# Pairing strands with an SMI1/KNR4 family protein

The starting design is a 66-residue minibinder that holds an extended stretch of its target between its own first and fifth strands. The target is an SMI1/KNR4 family protein from Bacillaceae. All structures and outcomes here are computed rather than measured.

Target sequence: MLPIRPNNKKLHNKKLSDFEDVIGYKLPQEYIDFLTEYNGGDPENTIIELPNSEILSIAITDLFGIGIEKINDLKTNFKIYKEIIPKGYIPIARTEGGNLVCLAGDNGHLFFWDHEIDDIENKDLLPIANNFEDFLEMIKSVTGEDLEDYEVEEVWVDPDFLAEMKKNGLLK

Starting binder: MKKVRLRIIGYEQIAPDFAILELDVIDEDGNIIRGLIDKRPGKQRRYIVRYDDKELIRVTIPKEKL

Backbone model:
């Protein structure tokens, strides 16, 4: 059993086909099997290790699904990120700090994309796994329950950003 | 329970209702750690923050504070 709370909405075959048409790729069968059972989900405190990277671990915060709430909908996230990430990659999960796990459409390999790497010439995504099944095995290994937990007692906002954040609904 | 204070010192809009916030996370001893969080509707209060040393912590923000 995966440490993932599944989404309540069932995967519909028509919506899957529509998504594949939008992205221009067929999804790997093992990923379709995951979407059929979970259709995205809440991985609560799931941390995976990246064995060949200076970034030793990442925390998966959301798994995207088809036809679910917008913030975690596969098609919605593909449209948001298609002009930001390299072509041929499909965002399939969100990590800490607003970063992504991406699936390569051509071969199904999985990569970590760091939004802070804004150099277009730095086209390399960090490898995570050769396929979605191996990625799922990494998810089983460690939870975030060992992380030290802190309560925020006070929030201060730099005045330079205050008005814009309020305007965009990011601050009460 | 351990407590921190947050200073929001940076902001990048990714989508109309989704931004990345750059934080100073300040512990009770005054130690400051730089972190990032994604701010978006519907999934808030528990964030995982990465240290420059690649260490992860979890911060919980009460709804009334952000």

Backbone hydrogen bonds tie the two binder strands to the target from Glu148 to Asp158. Further along, binder Tyr11 rests against the target helix carrying Phe161 and Met165, while binder Ile48 and Arg50 meet the target around Glu96.

Each variant is compared with the baseline, the best design so far, and its substitutions carry forward only if it improves on that design.

## I48V + K63I + E64Y

Should I prioritize this variant when choosing binders to make? No, predicted binding falls sharply. Binder Ile48 touches target Ala59, Glu96 and Leu147 in the baseline, whereas the two loop positions have no steady partner. Valine may underfill that patch, but the variant has no reliable pose to check.

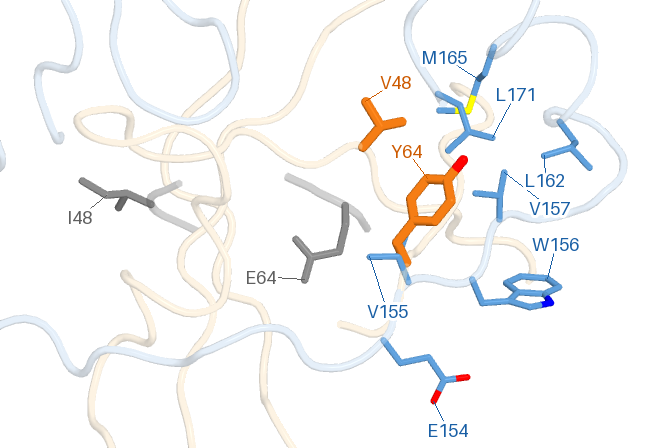
I48V and E64Y overlaid on the earlier pose, with old side chains gray, new ones orange and target residues, including Trp156 and Met165, blue. The close-ups each come from a single predicted structure, whose polar contacts are dashed; some don't hold up in repeat predictions, and the text doesn't count them.

## L6Q + Y11F + P16F

If built, would this variant beat the baseline? Probably not; it is predicted to fall far short. Glutamine puts a polar group where binder Leu6 meets target Val152, and Y11F removes the hydroxyl available to bond with target Asn168, which binder Pro16 only grazes. No dependable pose emerges to separate these effects.

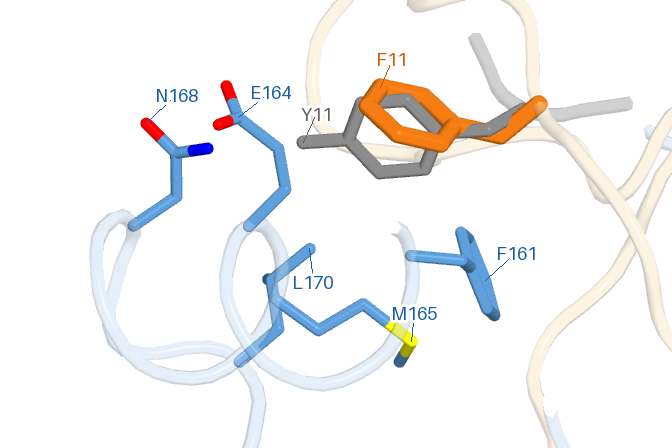
Y11F with target Phe161, Met165 and Asn168.

## V4Y + Y11M + T60N

True or false: these substitutions weaken binding? True, and by a lot in the prediction. Binder Val4 lies against target Tyr150 and Val152, whose backbones pair with binder Thr60. Tyrosine may crowd this junction, while Y11M takes a ring away from the target helix. The variant's placement is uncertain.

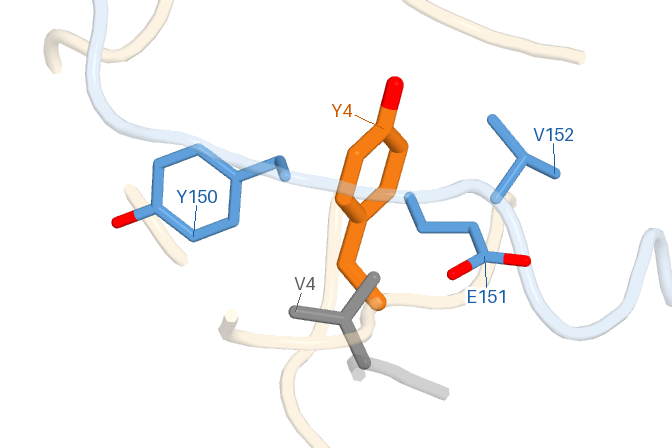
V4Y with target Tyr150, Glu151 and Val152.

## I8F + K54L + L66R

Is this variant a stronger binder? No, it is predicted to be weaker. Binder Ile8 fits against target Val155 and Val157, while binder Lys54 and Leu66 are peripheral. Phenylalanine could be too bulky beside the valines, though no trustworthy pose confirms it.

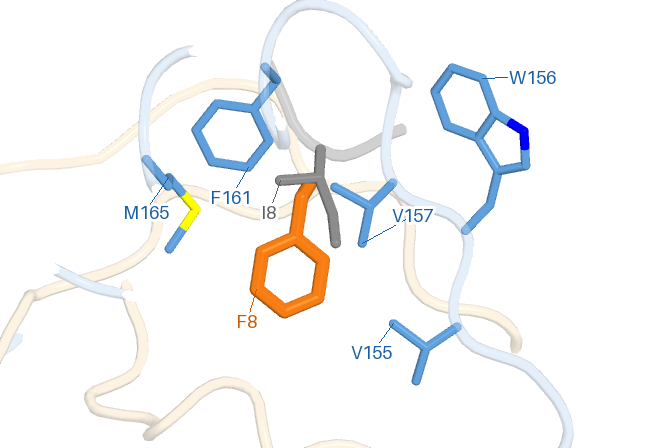
I8F with target Val155, Trp156 and Val157.

## L6N + R50K + R58H

Does this variant deserve priority? No, expected binding drops steeply, and the model cannot place it reliably. In the baseline, binder Leu6 covers target Val152, and binder Arg50 and Arg58 form salt bridges with target Glu96 and Asp149. Asparagine is polar, lysine shorter and histidine mostly neutral, so each could contribute.

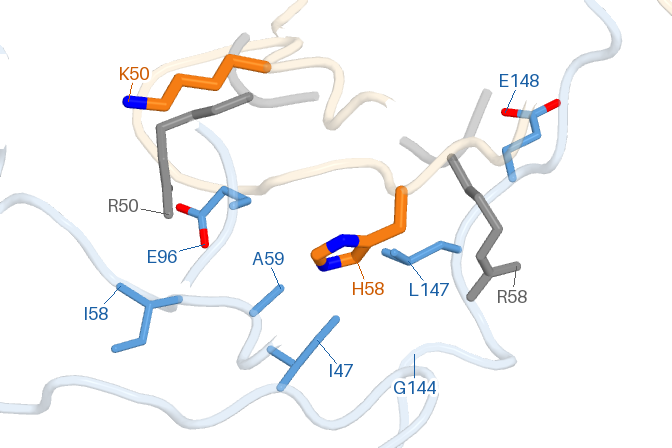
R58H and R50K overlaid on the earlier pose, with target Glu96, Leu147 and Glu148.

## K2R + Q13L + I33R

Assuming it were made, would this variant outbind the baseline? Most likely, yes: predicted binding improves, and all three substitutions carry forward.

Binder Arg2 keeps lysine's contacts, including the salt bridge to target Glu148. Binder Leu13 gives up a hydrogen bond to target Asn168, and position 33 still has no steady partner. The gain may be indirect, since binder Asp38 and Lys39 acquire hydrogen bonds to the target backbone.

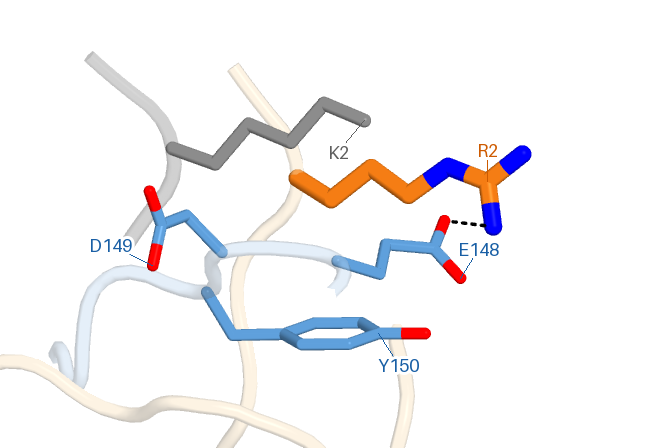
K2R with target Glu148, Asp149 and Tyr150.

## P16A + L36I + L56M

True or false: this combination weakens binding? True, according to the prediction. Binder Met56 keeps target Ser57 and Ile58 but loses leucine's contacts with Glu96 and Leu147, and salt bridges disappear elsewhere. Those losses may outweigh binder Ile36 settling against target Gly97. Position 16 stays marginal.

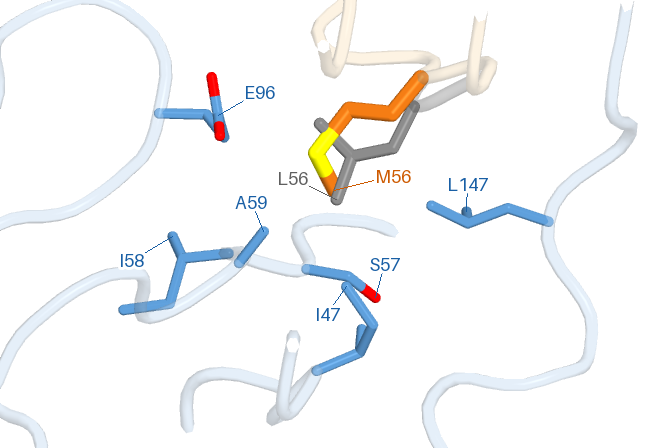
L56M with target Ser57, Ile58, Glu96 and Leu147.

## L21I + R58V + I61F

Does this variant bind more strongly? No, modelled binding is weaker. Binder Val58 preserves the backbone pairing but cannot form arginine's salt bridge to target Asp149, and binder Ile21 draws away from target Met165. Binder Phe61 adds contact with target Val155, apparently too little to compensate.

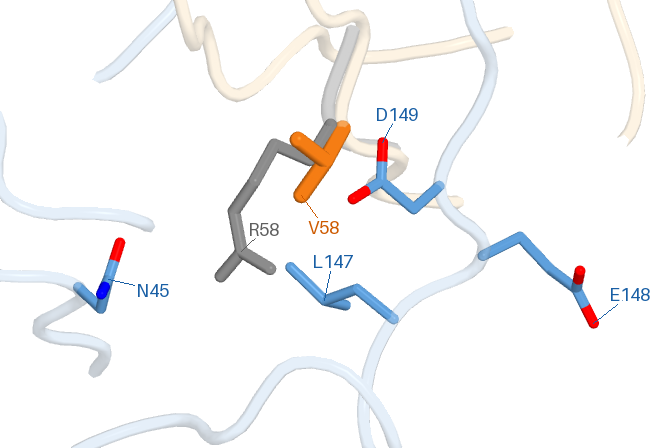
R58V with target Leu147, Glu148 and Asp149.

## I20V + I48R + K54L

Should this variant move up the queue? No, predicted binding is far lower, with no convincing pose. Arginine brings bulk and charge to binder Ile48's partly nonpolar site, which may be costly despite nearby target Glu96. I20V also trims a side chain lying over target Gly97 and Gly98, while binder Lys54 has little contact to lose.

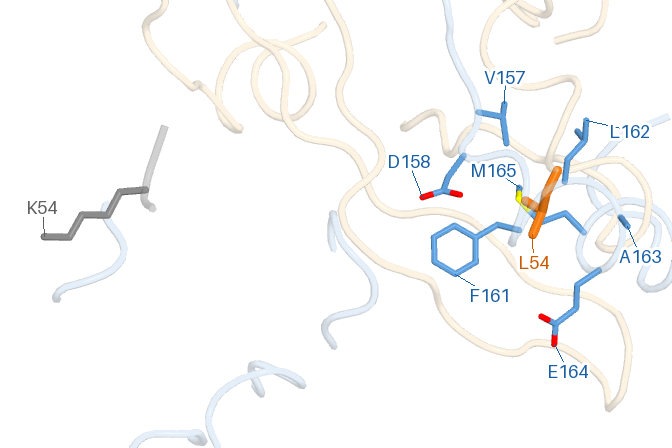
K54L overlaid on the earlier pose, with target Val157, Phe161 and Met165.

## L6I + I8T + K39S

Would this variant beat the baseline if built? Probably not; it is expected to fall short. Binder Ile6 retains leucine's contacts, but the more polar Thr8 loses target Val155 and the backbone bond to Asp158, while gaining Phe161. Binder Ser39 also drops lysine's hydrogen bond to target Leu170. Either loss could matter.

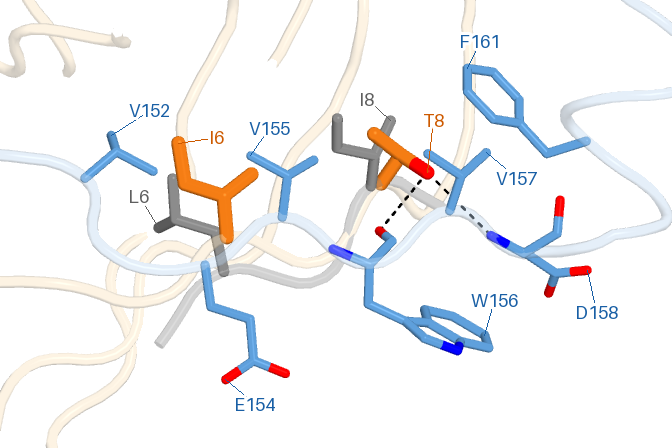
I8T and L6I with target Val152, Val155, Val157 and Asp158.

## V4Y + R34H + I61F

True or false: this variant is a weaker binder? True, much weaker in the model, which finds no reliable pose. Binder Val4 and Ile61 both touch target Val152, so two aromatic replacements may overcrowd it. Histidine is also unlikely to maintain binder Arg34's salt bridge with target Glu116.

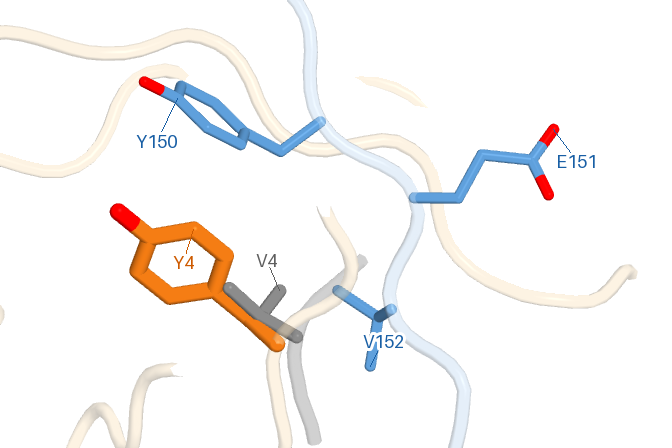
V4Y with target Tyr150, Glu151 and Val152.

## I8V + F18L + V59L

Is this a stronger binder? Yes, it is predicted to be stronger and becomes the baseline. Binder Val8 keeps its backbone bonds but releases target Val155, which binder Leu6 picks up. Binder Leu18 keeps target Arg94 and loses Ile71, while binder Leu59 stays on target Val152. The nonpolar side chains may fit together better, though the contacts single out no cause.

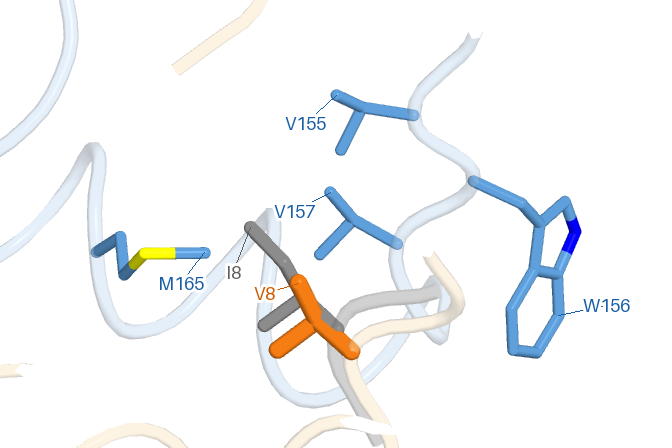
I8V with target Val155, Trp156 and Val157.

## G10N + E28V + L59F

Should I put this variant first? No, computed binding falls. Binder Phe59 reaches target Tyr150 as well as Val152, and positions 10 and 28 still make little or no contact. Elsewhere, contacts with target Arg94, Gly98 and Glu116 are lost, perhaps because the binder shifts.

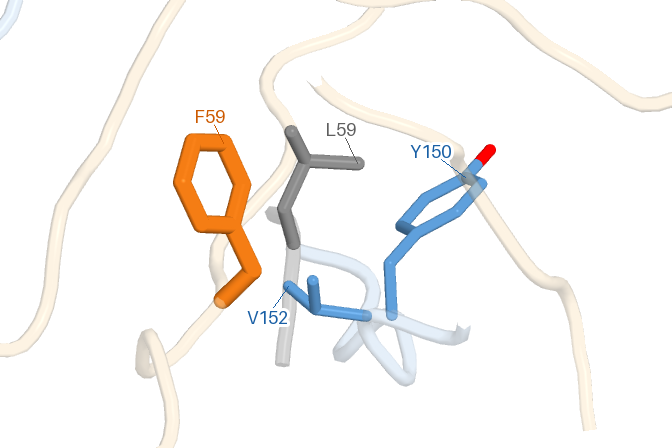
L59F with target Tyr150 and Val152.

## R2K + L36T + L59I

If made, would this variant outperform the baseline? Probably not; they are predicted to be about even, so the baseline stays. Binder Lys2 forms a salt bridge with target Glu148, and binder Ile59 holds target Val152. Binder Thr36 trades target Glu116 for Gly97 and His115, while binder Arg34 loses its salt bridge. Gains and losses plausibly cancel.

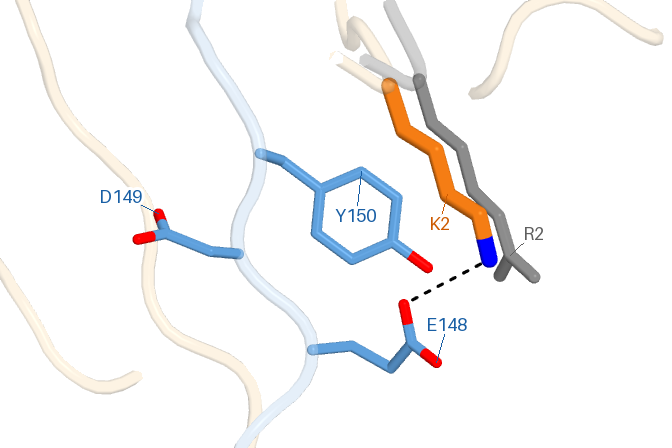
R2K with target Glu148, Asp149 and Tyr150.

## L13F + L18E + R50N

True or false: these changes weaken binding? True, and the predicted loss is large. Binder Asn50 loses arginine's salt bridge to target Glu96 and hydrogen bond to target Ser57, and binder Tyr11 sheds much of its helix contact. Broader contact from binder Phe13 and a new salt bridge between binder Glu18 and target Arg94 do not rescue it.

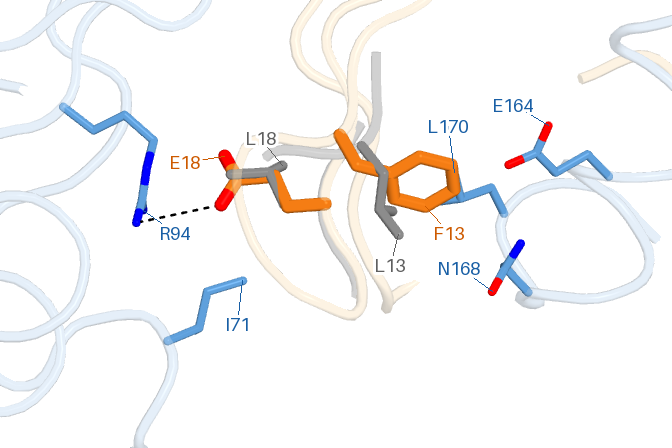
L18E and L13F with target Arg94, Glu164, Asn168 and Leu170.

## M1S + V4A + D38L

Is this variant stronger? Yes, predicted binding rises, making it the new baseline. Binder Leu38 replaces aspartate's hydrogen bonds to the target backbone with packing against target Arg94 and Gly98. Removing a charge near acidic target residues may help. Binder Ser1 and Ala4 touch less than their predecessors, yet binder Arg2 gains a backbone bond to target Asp149, so smaller side chains may ease strand pairing.

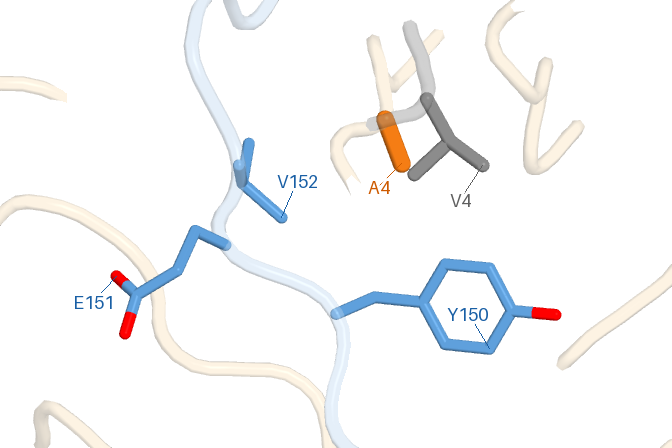
V4A with target Tyr150, Glu151 and Val152.

## G10M + Y11M + I48Y

Is this variant one to prioritize? No, expected binding declines. Binder Met11 loses tyrosine's hydrogen bond to target Asn168 and its contact with Leu170. Binder Tyr48 exchanges contact with target Glu96 for a hydrogen bond to Asn45, and position 10 remains peripheral. A poorer fit at either 11 or 48 could be responsible.

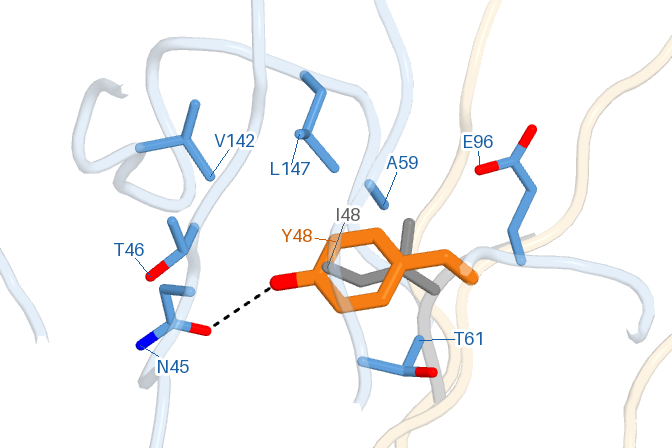
I48Y with target Asn45, Ala59, Glu96 and Leu147.

## V8I + D17N + L36I

Once built, would this variant beat the baseline? Probably not; it is predicted to trail far behind. Binder Ile8 regains target Val155, but binder Ile36 loses target Glu116 and binder Asn17 only brushes the target. Contacts with target Ile80 and Tyr81 also vanish, as does binder Arg34's salt bridge. Earlier baselines accommodate Ile8, and the contacts do not fully explain so large a drop.

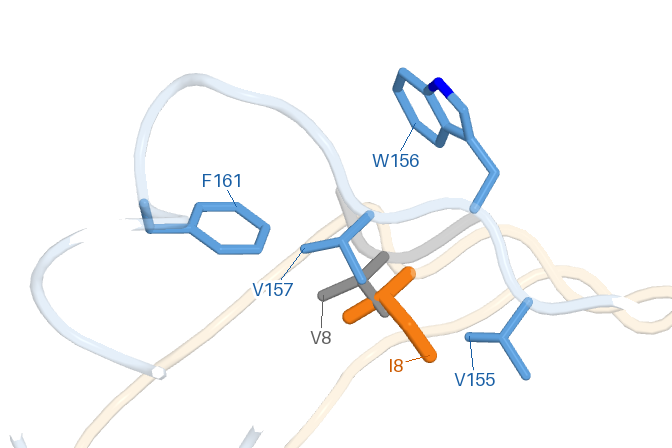
V8I with target Val155, Val157 and Phe161.

## What this target wants from a binder

The best design combines K2R + Q13L + I33R, I8V + F18L + V59L and M1S + V4A + D38L, and is predicted to bind far better than the start.

Final binder: SRKARLRVIGYELIAPDLAILELDVIDEDGNIRRGLILKRPGKQRRYIVRYDDKELIRLTIPKEKL

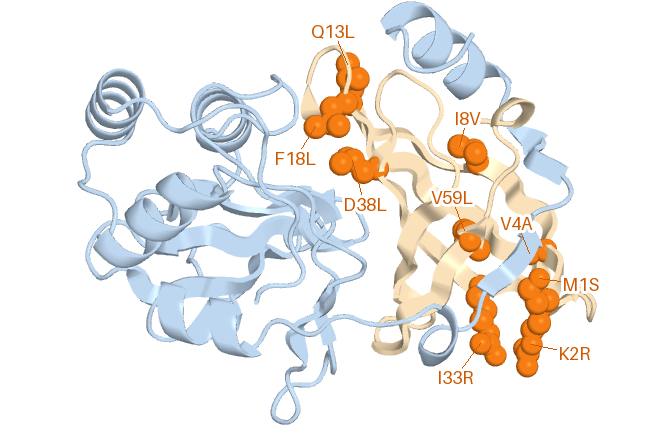
The final complex, with the target pale blue, the binder pale orange and side chains that differ from the start as orange spheres.

The predictions favor backbone pairing on both sides of the target's extended stretch, through binder positions 2, 4, 6 and 8 on one side and 58 and 60 on the other. Small or medium nonpolar side chains suit its valine-rich surface, as with binder Ala4, Leu6, Val8, Leu59 and Ile61.

Beyond the paired strands, they favor binder Tyr11 against the target helix, Ile48 and Leu56 near target Glu96, and leucine at binder position 38. Positive charge suits particular acidic partners: binder Arg50 with target Glu96, and arginine or lysine at binder position 2 with target Glu148.

The predictions disfavor variants with aromatic rings at binder positions 4, 8, 59 or 61, polar residues at 6 or 8, or replacements for Tyr11, Ile48 and Arg50. Because the substitutions always come in groups, each single-position preference remains an inference.